# Side-chain edits in a minibinder against a Pseudomonas DUF2591 protein

The target is a DUF2591 domain-containing protein from Pseudomonas.

Target sequence: MTDLIEVKTADLVGEQLNWSLAIAVSLNPFVSPAQYGVPARVFIQQEGMFPVRYKPAVDWLVCGPLIEKHNISLHCPQSVGDVWAAWITGGGSDIAQAGDSALQAACRTIVAVKVGLLVQVPKELQP

Starting minibinder sequence: QLPLSEQRELIRETLRRDPELRRAVEEAVKNSQFSPDSPAGVAFIIAALERIARENGSEAARELLRQLAQ

Computed backbone of the complex, before any changes:
Amino acid sequence: MTDLIEVKTADLVGEQLNWSLAIAVSLNPFVSPAQYGVPARVFIQQEGMFPVRYKPAVDWLVCGPLIEKHNISLHCPQSVGDVWAAWITGGGSDIAQAGDSALQAACRTIVAVKVGLLVQVPKELQP
Amino acid sequence: QLPLSEQRELIRETLRRDPELRRAVEEAVKNSQFSPDSPAGVAFIIAALERIARENGSEAARELLRQLAQ
């Protein structure tokens, strides 16, 4: 059993965000522990396949289909210090999310709508 | 398209003069983490106005959107 901590969806970064998105879309993720100079990382495994890295927060190939499926609207920064924003057309204002990147904002929004504004993440994924 | 400061002022003045539209916009953004003064907040208000104009048939929202697009 993995020890979990509670994190606000709006604060999810890096592997915490990758994990939370995997949970949100029902992929049954697992954590490869930190060792040999490699930090803890999120993986998924489909039946009969080797485990693969799951990093939708930085991988457009993985996240792009999710953006389309969940009807994510994106707004880019308009000036220095501005943020990316993401929301779902017609969705509640509470699930709209900010991010340092388009993918971070989009992933947080999908987690917000599918899981909520507070999420449980493995302690070993703390930055 | 209007600069951000002019967009904010136009939205503020229009909503001050139209309590029904103001109430609709406030409901649409009530739980938003975005400051209404921020670029993202203004963009989210505009997205809400587009939905209000389309789905509720609001002529007031449509007119504000037209002014913002100048």
């Amino acid at each position: 059993m993995t020890d979990l901590i509670e994190v606000k969806t709006a604060d999810l970064v890096g592997e915490q965000l990758n994990w939370s998105l995997a949970i949100a879309v029902s992929l049954n993720p697992f954590v490869s522990p930190a060792q040999y100079g490699v930090p803890a990382r999120v993986f998924i495994q489909q039946e009969g396949m080797f485990p693969v890295r799951y990093k939708p927060a930085v991988d457009w190939l993985v996240c792009g289909p999710l953006i389309e499926k969940h009807n994510i609207s994106l707004h880019c920064p308009q000036s220095v210090g501005d943020v990316w924003a993401a929301w779902i057309t017609g969705g509640g204002s509470d699930i709209a999310q900010a991010g340092d990147s388009a993918l971070q904002a989009a992933c947080r929004t999908i987690v917000a709508v599918k899981v909520g504004l507070l999420v449980q993440v493995p302690k070993e994924l703390q930055p | 398209q209007l600069p951000l400061s002019e967009q904010r002022e136009l939205i503020r003045e229009t909503l001050r003069r139209d309590p029904e539209l103001r109430r609709a916009v406030e409901e649409a953004v009530k739980n938003s983490q975005f400051s209404p003064d921020s670029p993202a907040g203004v963009a989210f208000i505009i997205a809400a106005l587009e939905r209000i104009a389309r789905e509720n048939g609001s002529e007031a929202a449509r007119e504000l959107l037209r002014q913002l697009a100048q």

All structures and effects on binding described here are computed predictions, not measurements.

## A47L

A47L is predicted to render the binder less potent than the starting design, which remains the template for further edits. Binder A47, in helix 3, rests against target W87. With leucine there, the mutant has no reliable placement on the target, which suggests little room beside the indole ring.

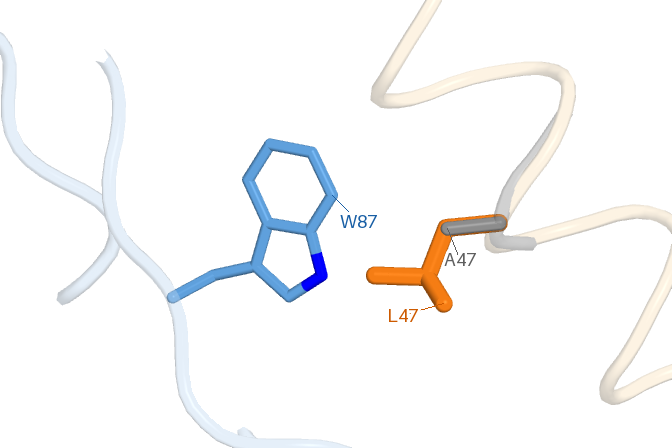
A47L overlaid on the template's pose near target W87, with the old side chain gray, the new one orange and the target blue. Throughout, dashed lines are the polar contacts of just the one model drawn; the description keeps to bonds found in a majority of the models.

## A47S

As for A47S, the binder is predicted to end up binding about as well as before. Serine preserves the packing against target W87 and adds a hydrogen bond to it. A small side chain seems to fit, although the bond may only repay the cost of removing water from the hydroxyl. The template keeps alanine.

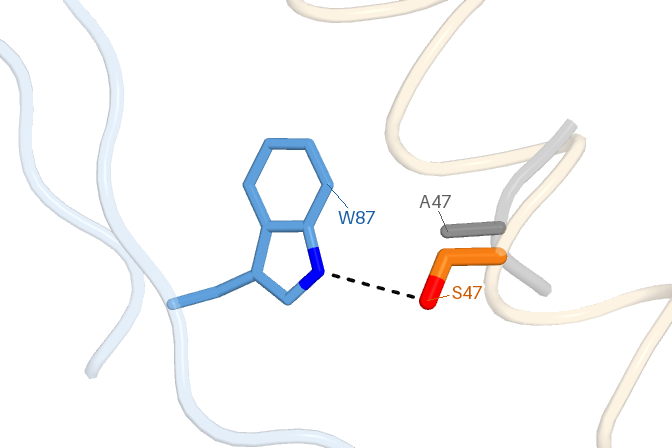
A47S beside target W87.

## Q33N

Q33N, within the binding region, is predicted to favor binding. In the loop preceding helix 3, binder Q33 hydrogen-bonds to the backbone of target A96. The shorter asparagine bonds instead to the backbone of target A98 and lies against target A10 and Q97, plausibly seating the loop more snugly along the strand.

Other contacts shift too. Binder N31 exchanges target S93 and D94 for L117, binder A28 reaches target D94, binder A43 meets target W87, and binder F44 leaves target S93. This mutant becomes the template.

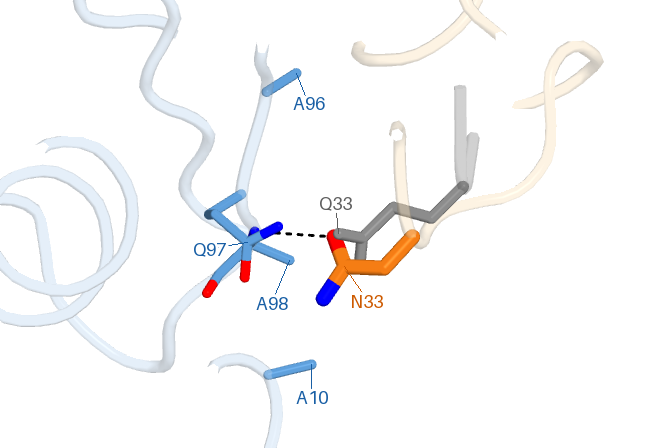
Q33N with target A10, A96, Q97 and A98.

## A43H

The complex between the target and the A43H mutant is modelled as about as tight as the template's. Binder A43, in helix 3, touches target H75 and W87, whereas histidine contacts only H75 and hydrogen-bonds to it. The binder loop gains contacts with target Q97 and A98, but binder A47 loses target W87. These gains and losses may cancel, and the template is unchanged.

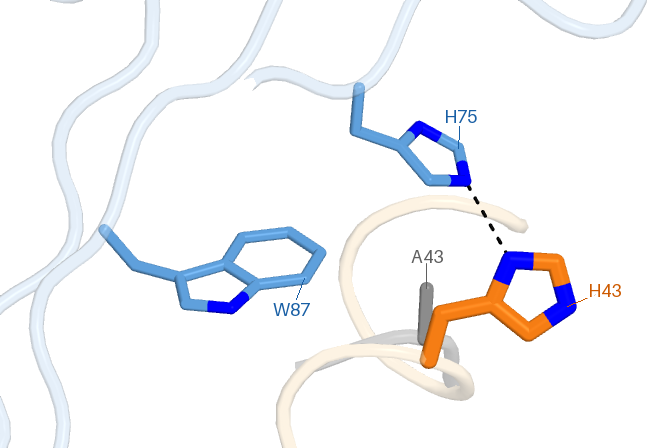
A43H with target H75 and W87.

## P39Y/A40V

With P39Y/A40V in place, the binder is expected to underperform the template by a wide margin. Early in helix 3, binder P39 lies against target loop residues Q78 and D82, while binder A40 grazes target H75, D82, V83, A85 and W87. No dependable complex emerges for the mutant, which is dropped. Either larger side chain could crowd this end of the helix.

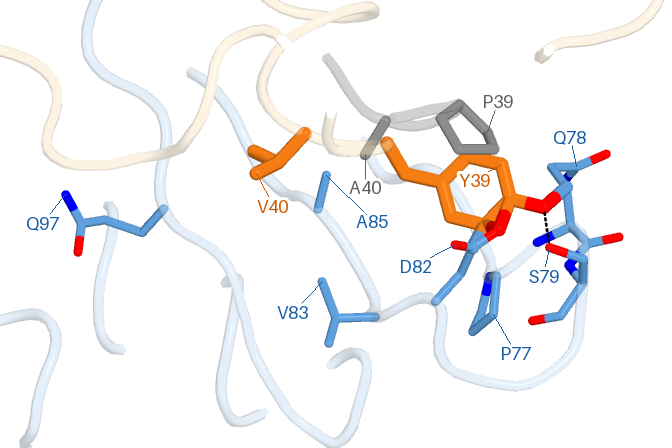
P39Y/A40V with target P77, Q78, S79, D82, V83, A85 and Q97.

## R51M

If R51M is introduced, the predicted verdict is severe impairment. In the template, R51 of helix 3 lies along target T89, G90 and D94 and forms a salt bridge with the aspartate. Methionine offers a long side chain without the charge, and the mutant's binding mode becomes uncertain. The ion pair therefore seems important, and arginine stays.

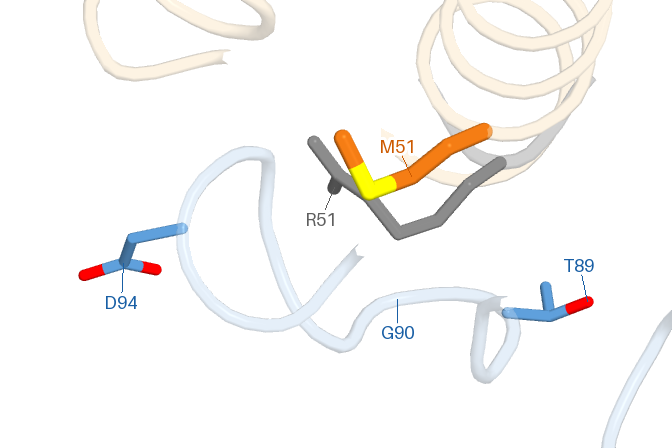
R51M with target T89, G90 and D94.

## A40L

A40L renders the binder far less potent in the prediction. Binder A40 makes only glancing contact with the target surface around H75, V83 and A85, yet leucine leaves the mutant without a credible docked position. Light contact need not mean spare room: alanine probably allows the helix a close approach. The edit is discarded.

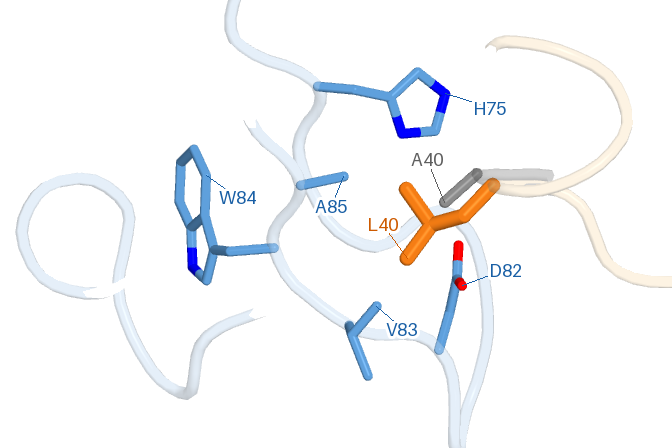
A40L overlaid on the template's pose, with target H75, D82, V83, W84 and A85.

## F44M/R51N

As for F44M/R51N, the binder is expected to end up binding much worse. Binder F44, in the middle of helix 3, spans target W87, T89, D94, I95 and A96, and binder R51 pairs with target D94. The mutant gives up both the ring and the charge, and has no well-defined complex. Since replacing R51 alone is already damaging, the cost of F44M is unknown. Neither edit is kept.

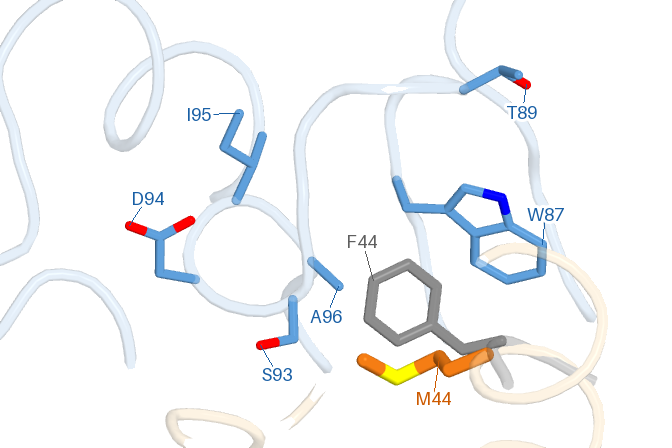
F44M with target W87, T89, S93, D94, I95 and A96.

## A47F

A47F, within the binding region, is predicted to disfavor binding. An aromatic ring might in principle stack on target W87, where binder A47 rests, but this mutant cannot be placed reliably. Together with the leucine and serine results, this points to a size limit at position 47, and the template stands.

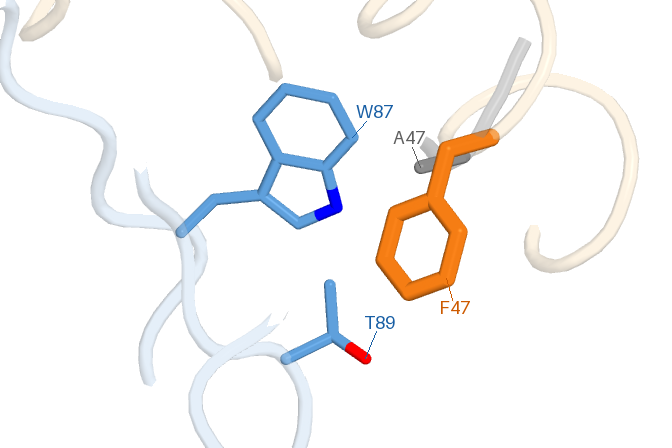
A47F with target W87 and T89.

## A43H/I45T

The A43H/I45T mutant is predicted to form a tighter complex than the template. Binder H43 again touches and hydrogen-bonds to target H75, giving up alanine's contact with target W87, but this time binder A47 stays against that tryptophan. Binder position 45, also in helix 3, has no persistent target contact as either residue.

Because A43H alone is neutral, I45T appears to make the difference, by itself or together with the histidine, although its contacts do not explain how. Both edits enter the template.

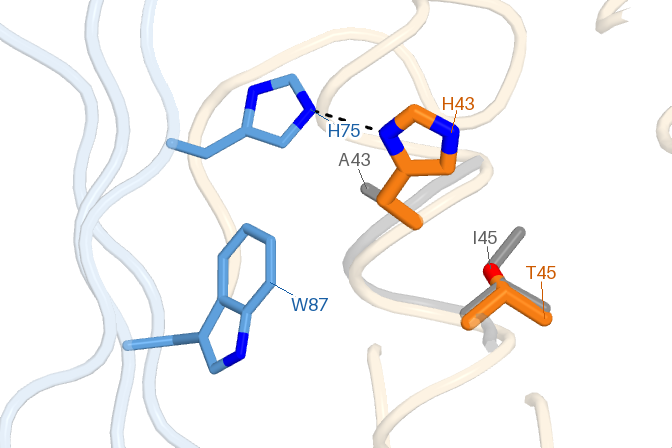
A43H/I45T with target H75 and W87.

## A28H/P39Y

With A28H/P39Y in place, the modelled binder falls far short of the template. Binder A28, in helix 2, touches target D94, and binder P39 meets target Q78 and D82. Enlarging both leaves no trustworthy bound arrangement, and the pair is rejected. Both mutants containing P39Y fare very poorly, which casts suspicion on the bulky tyrosine without isolating it.

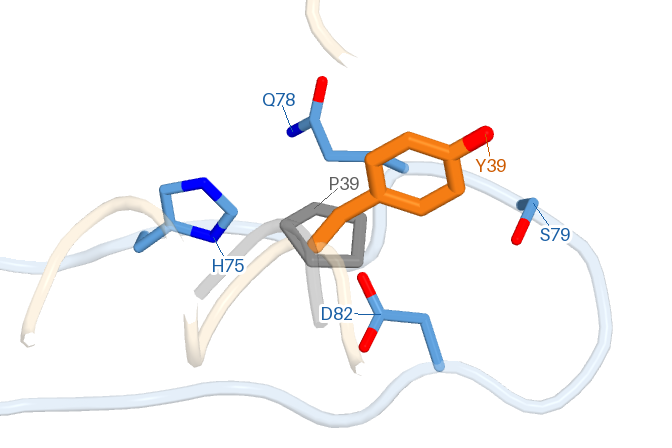
P39Y with target H75, Q78, S79 and D82.

## A48V

If A48V is introduced, the computed verdict is a large improvement. Binder A48, in helix 3, only brushes target T89, whereas valine packs against target D94, a residue also contacted by binder F44 and R51. The added methyl groups probably fill a gap and may shelter the neighboring salt bridge. V48 is carried forward in the template.

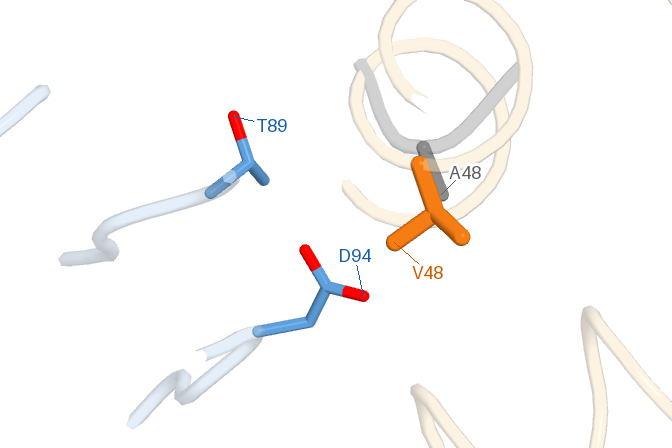
A48V with target T89 and D94.

## F44K

F44K is predicted to render the binder much less potent. The ring of binder F44 covers the target strands from W87 and T89 across to D94, I95 and A96. Lysine could conceivably pair with the aspartate, but no convincing complex results. A flexible, charged chain is probably a poor substitute for a broad nonpolar face, so the template retains F44.

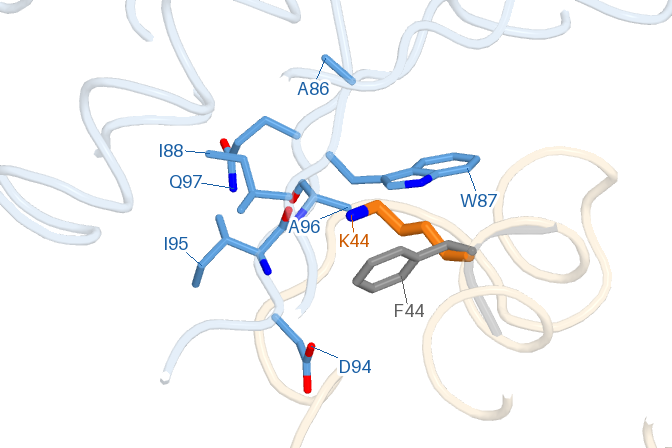
F44K overlaid on the template's pose, with target A86, W87, I88 and D94 through Q97.

## S5E

As for S5E, predicted binding ends up about where it was. Binder position 5 lies in helix 1, and neither serine nor glutamate makes lasting contact with the target. The added charge is presumably too remote to matter, and the edit is not adopted.

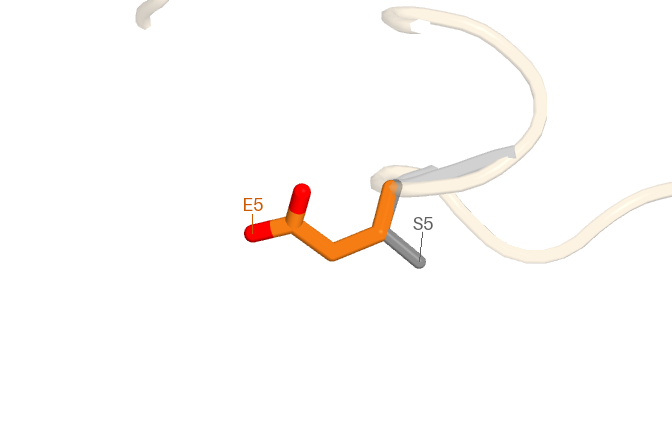
S5E, with no target residue near enough to be drawn.

## F34N

F34N, within the binding region, is expected to disfavor binding strongly. From the binder loop, F34 lies over target A85, A96, Q97 and A98, an alanine-rich strand surface suited to a flat hydrophobic ring. With the smaller, polar asparagine, the binder's position is unresolved. F34 likely anchors the loop, and it remains in the template.

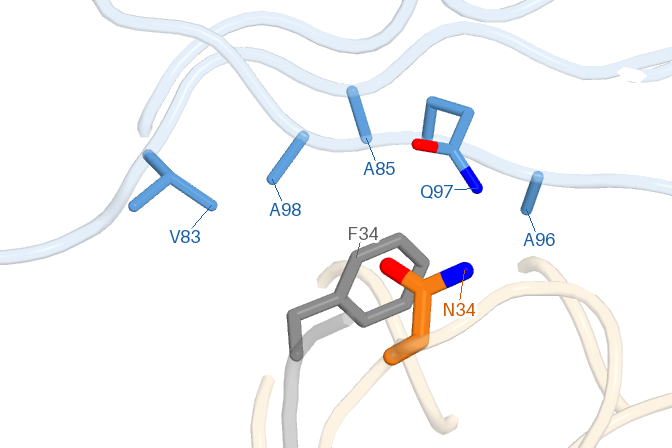
F34N overlaid on the template's pose, with target V83, A85, A96, Q97 and A98.

## F44Y/V48L

The complex with the F44Y/V48L mutant is computed to be about as tight as the template's. Binder Y44 still lies against target W87, T89 and A96, but trades packing with target D94 and I95 for a hydrogen bond to the I95 backbone. Binder L48 touches target D94 as valine does. Preserving aromatic and aliphatic character seems sufficient here, though opposing effects could be hidden. The template is unchanged.

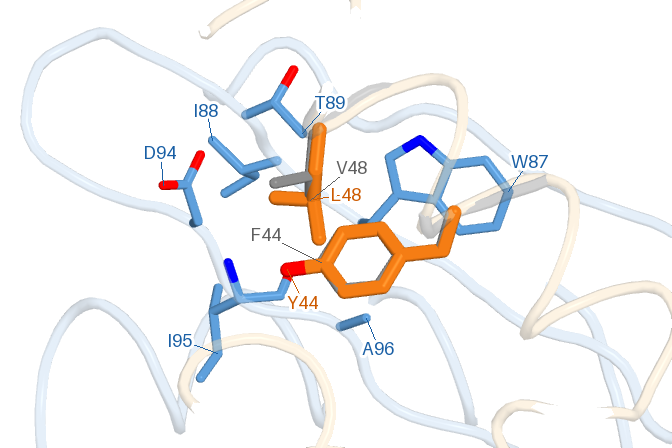
F44Y/V48L with target W87, I88, T89, D94, I95 and A96.

## A40S/F44Y

With A40S/F44Y in place, the binder is predicted to underperform the template. Binder S40 turns a marginal contact with target H75 into a hydrogen bond, and binder Y44 again exchanges some packing for a bond to the backbone of target I95. Binder E55 also bonds to the backbone of target G91, but binder V48 loses target D94.

The new hydrogen bonds apparently fail to compensate for the lost packing. Neither edit can be blamed individually, and both are set aside.

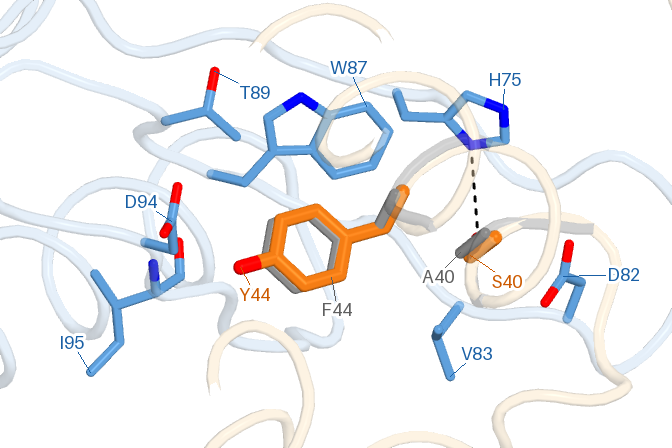
A40S/F44Y with target H75, D82, V83, W87, T89, D94 and I95.

## N33D

If N33D is introduced, the expected result is impaired binding. Like binder N33, aspartate touches target A10, Q97 and A98 and hydrogen-bonds to the A98 backbone. It even adds a backbone-to-backbone bond with target A96, so the contacts do not explain the decline. Partly burying a negative charge is one possible cost. The template keeps asparagine.

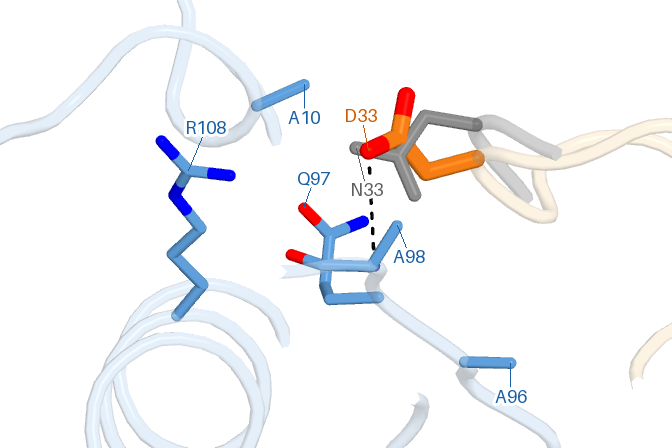
N33D with target A10, A96, Q97, A98 and R108.

## D18H/S32A

D18H/S32A is predicted to render the binder more potent. Both positions are in binder loops, and position 18 has no stable target contact before or after. Binder S32 only skims target A96, whereas alanine settles against it; meanwhile, binder F44 loses target T89. A better nonpolar match at position 32 is a plausible cause, but the edits are not tested separately. Both are kept.

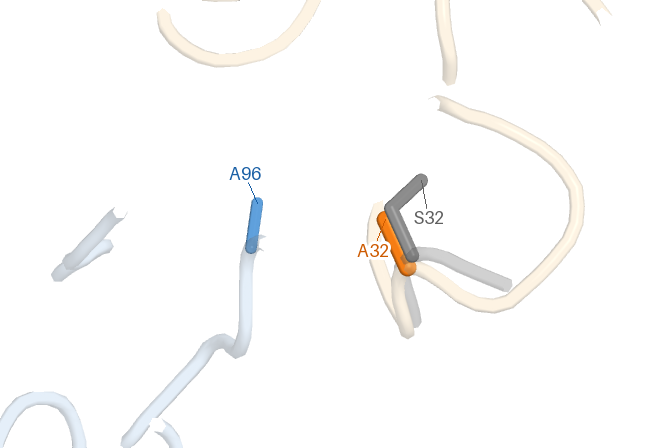
S32A beside target A96.

## Q33N/A43H/I45T/A48V/D18H/S32A

The best design overall combines these six edits. It is predicted to bind far better than the starting design, and its interface is modelled with confidence.

Final sequence: QLPLSEQRELIRETLRRHPELRRAVEEAVKNANFSPDSPAGVHFTIAVLERIARENGSEAARELLRQLAQ

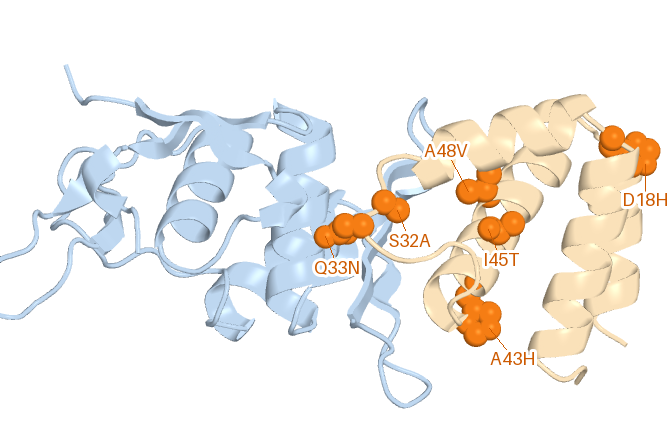
The whole final complex, with the target pale blue, the binder pale orange and side chains that differ from the start as orange spheres.

## What the target wants from a binder

The predictions favor two aromatic anchors on the target's strands: binder F34 over target A85 and A96 through A98, and binder F44 over target W87 and D94 through A96. Tyrosine at 44 is tolerated alongside L48, without benefit. Around target D94, they favor a salt bridge from binder R51 and aliphatic packing from binder V48, the edit with the largest predicted gain.

In the binder loop, the short, neutral amide of N33 suits the backbone of target A98 and fares better than glutamine or aspartate. Binder A32 against target A96 and binder H43 against target H75 also belong to the preferred interface, although their gains are seen only with D18H and I45T, respectively.

Where helix 3 approaches the target closely, the predictions favor compact binder residues: proline at 39, alanine at 40, and alanine or serine at 47. They argue against bulk at 40 and 47, and possibly at 39, against replacing either aromatic anchor with a polar or charged nonaromatic chain, and against removing the charge at 51. Extra hydrogen bonds alone bring no dependable predicted gain on this surface.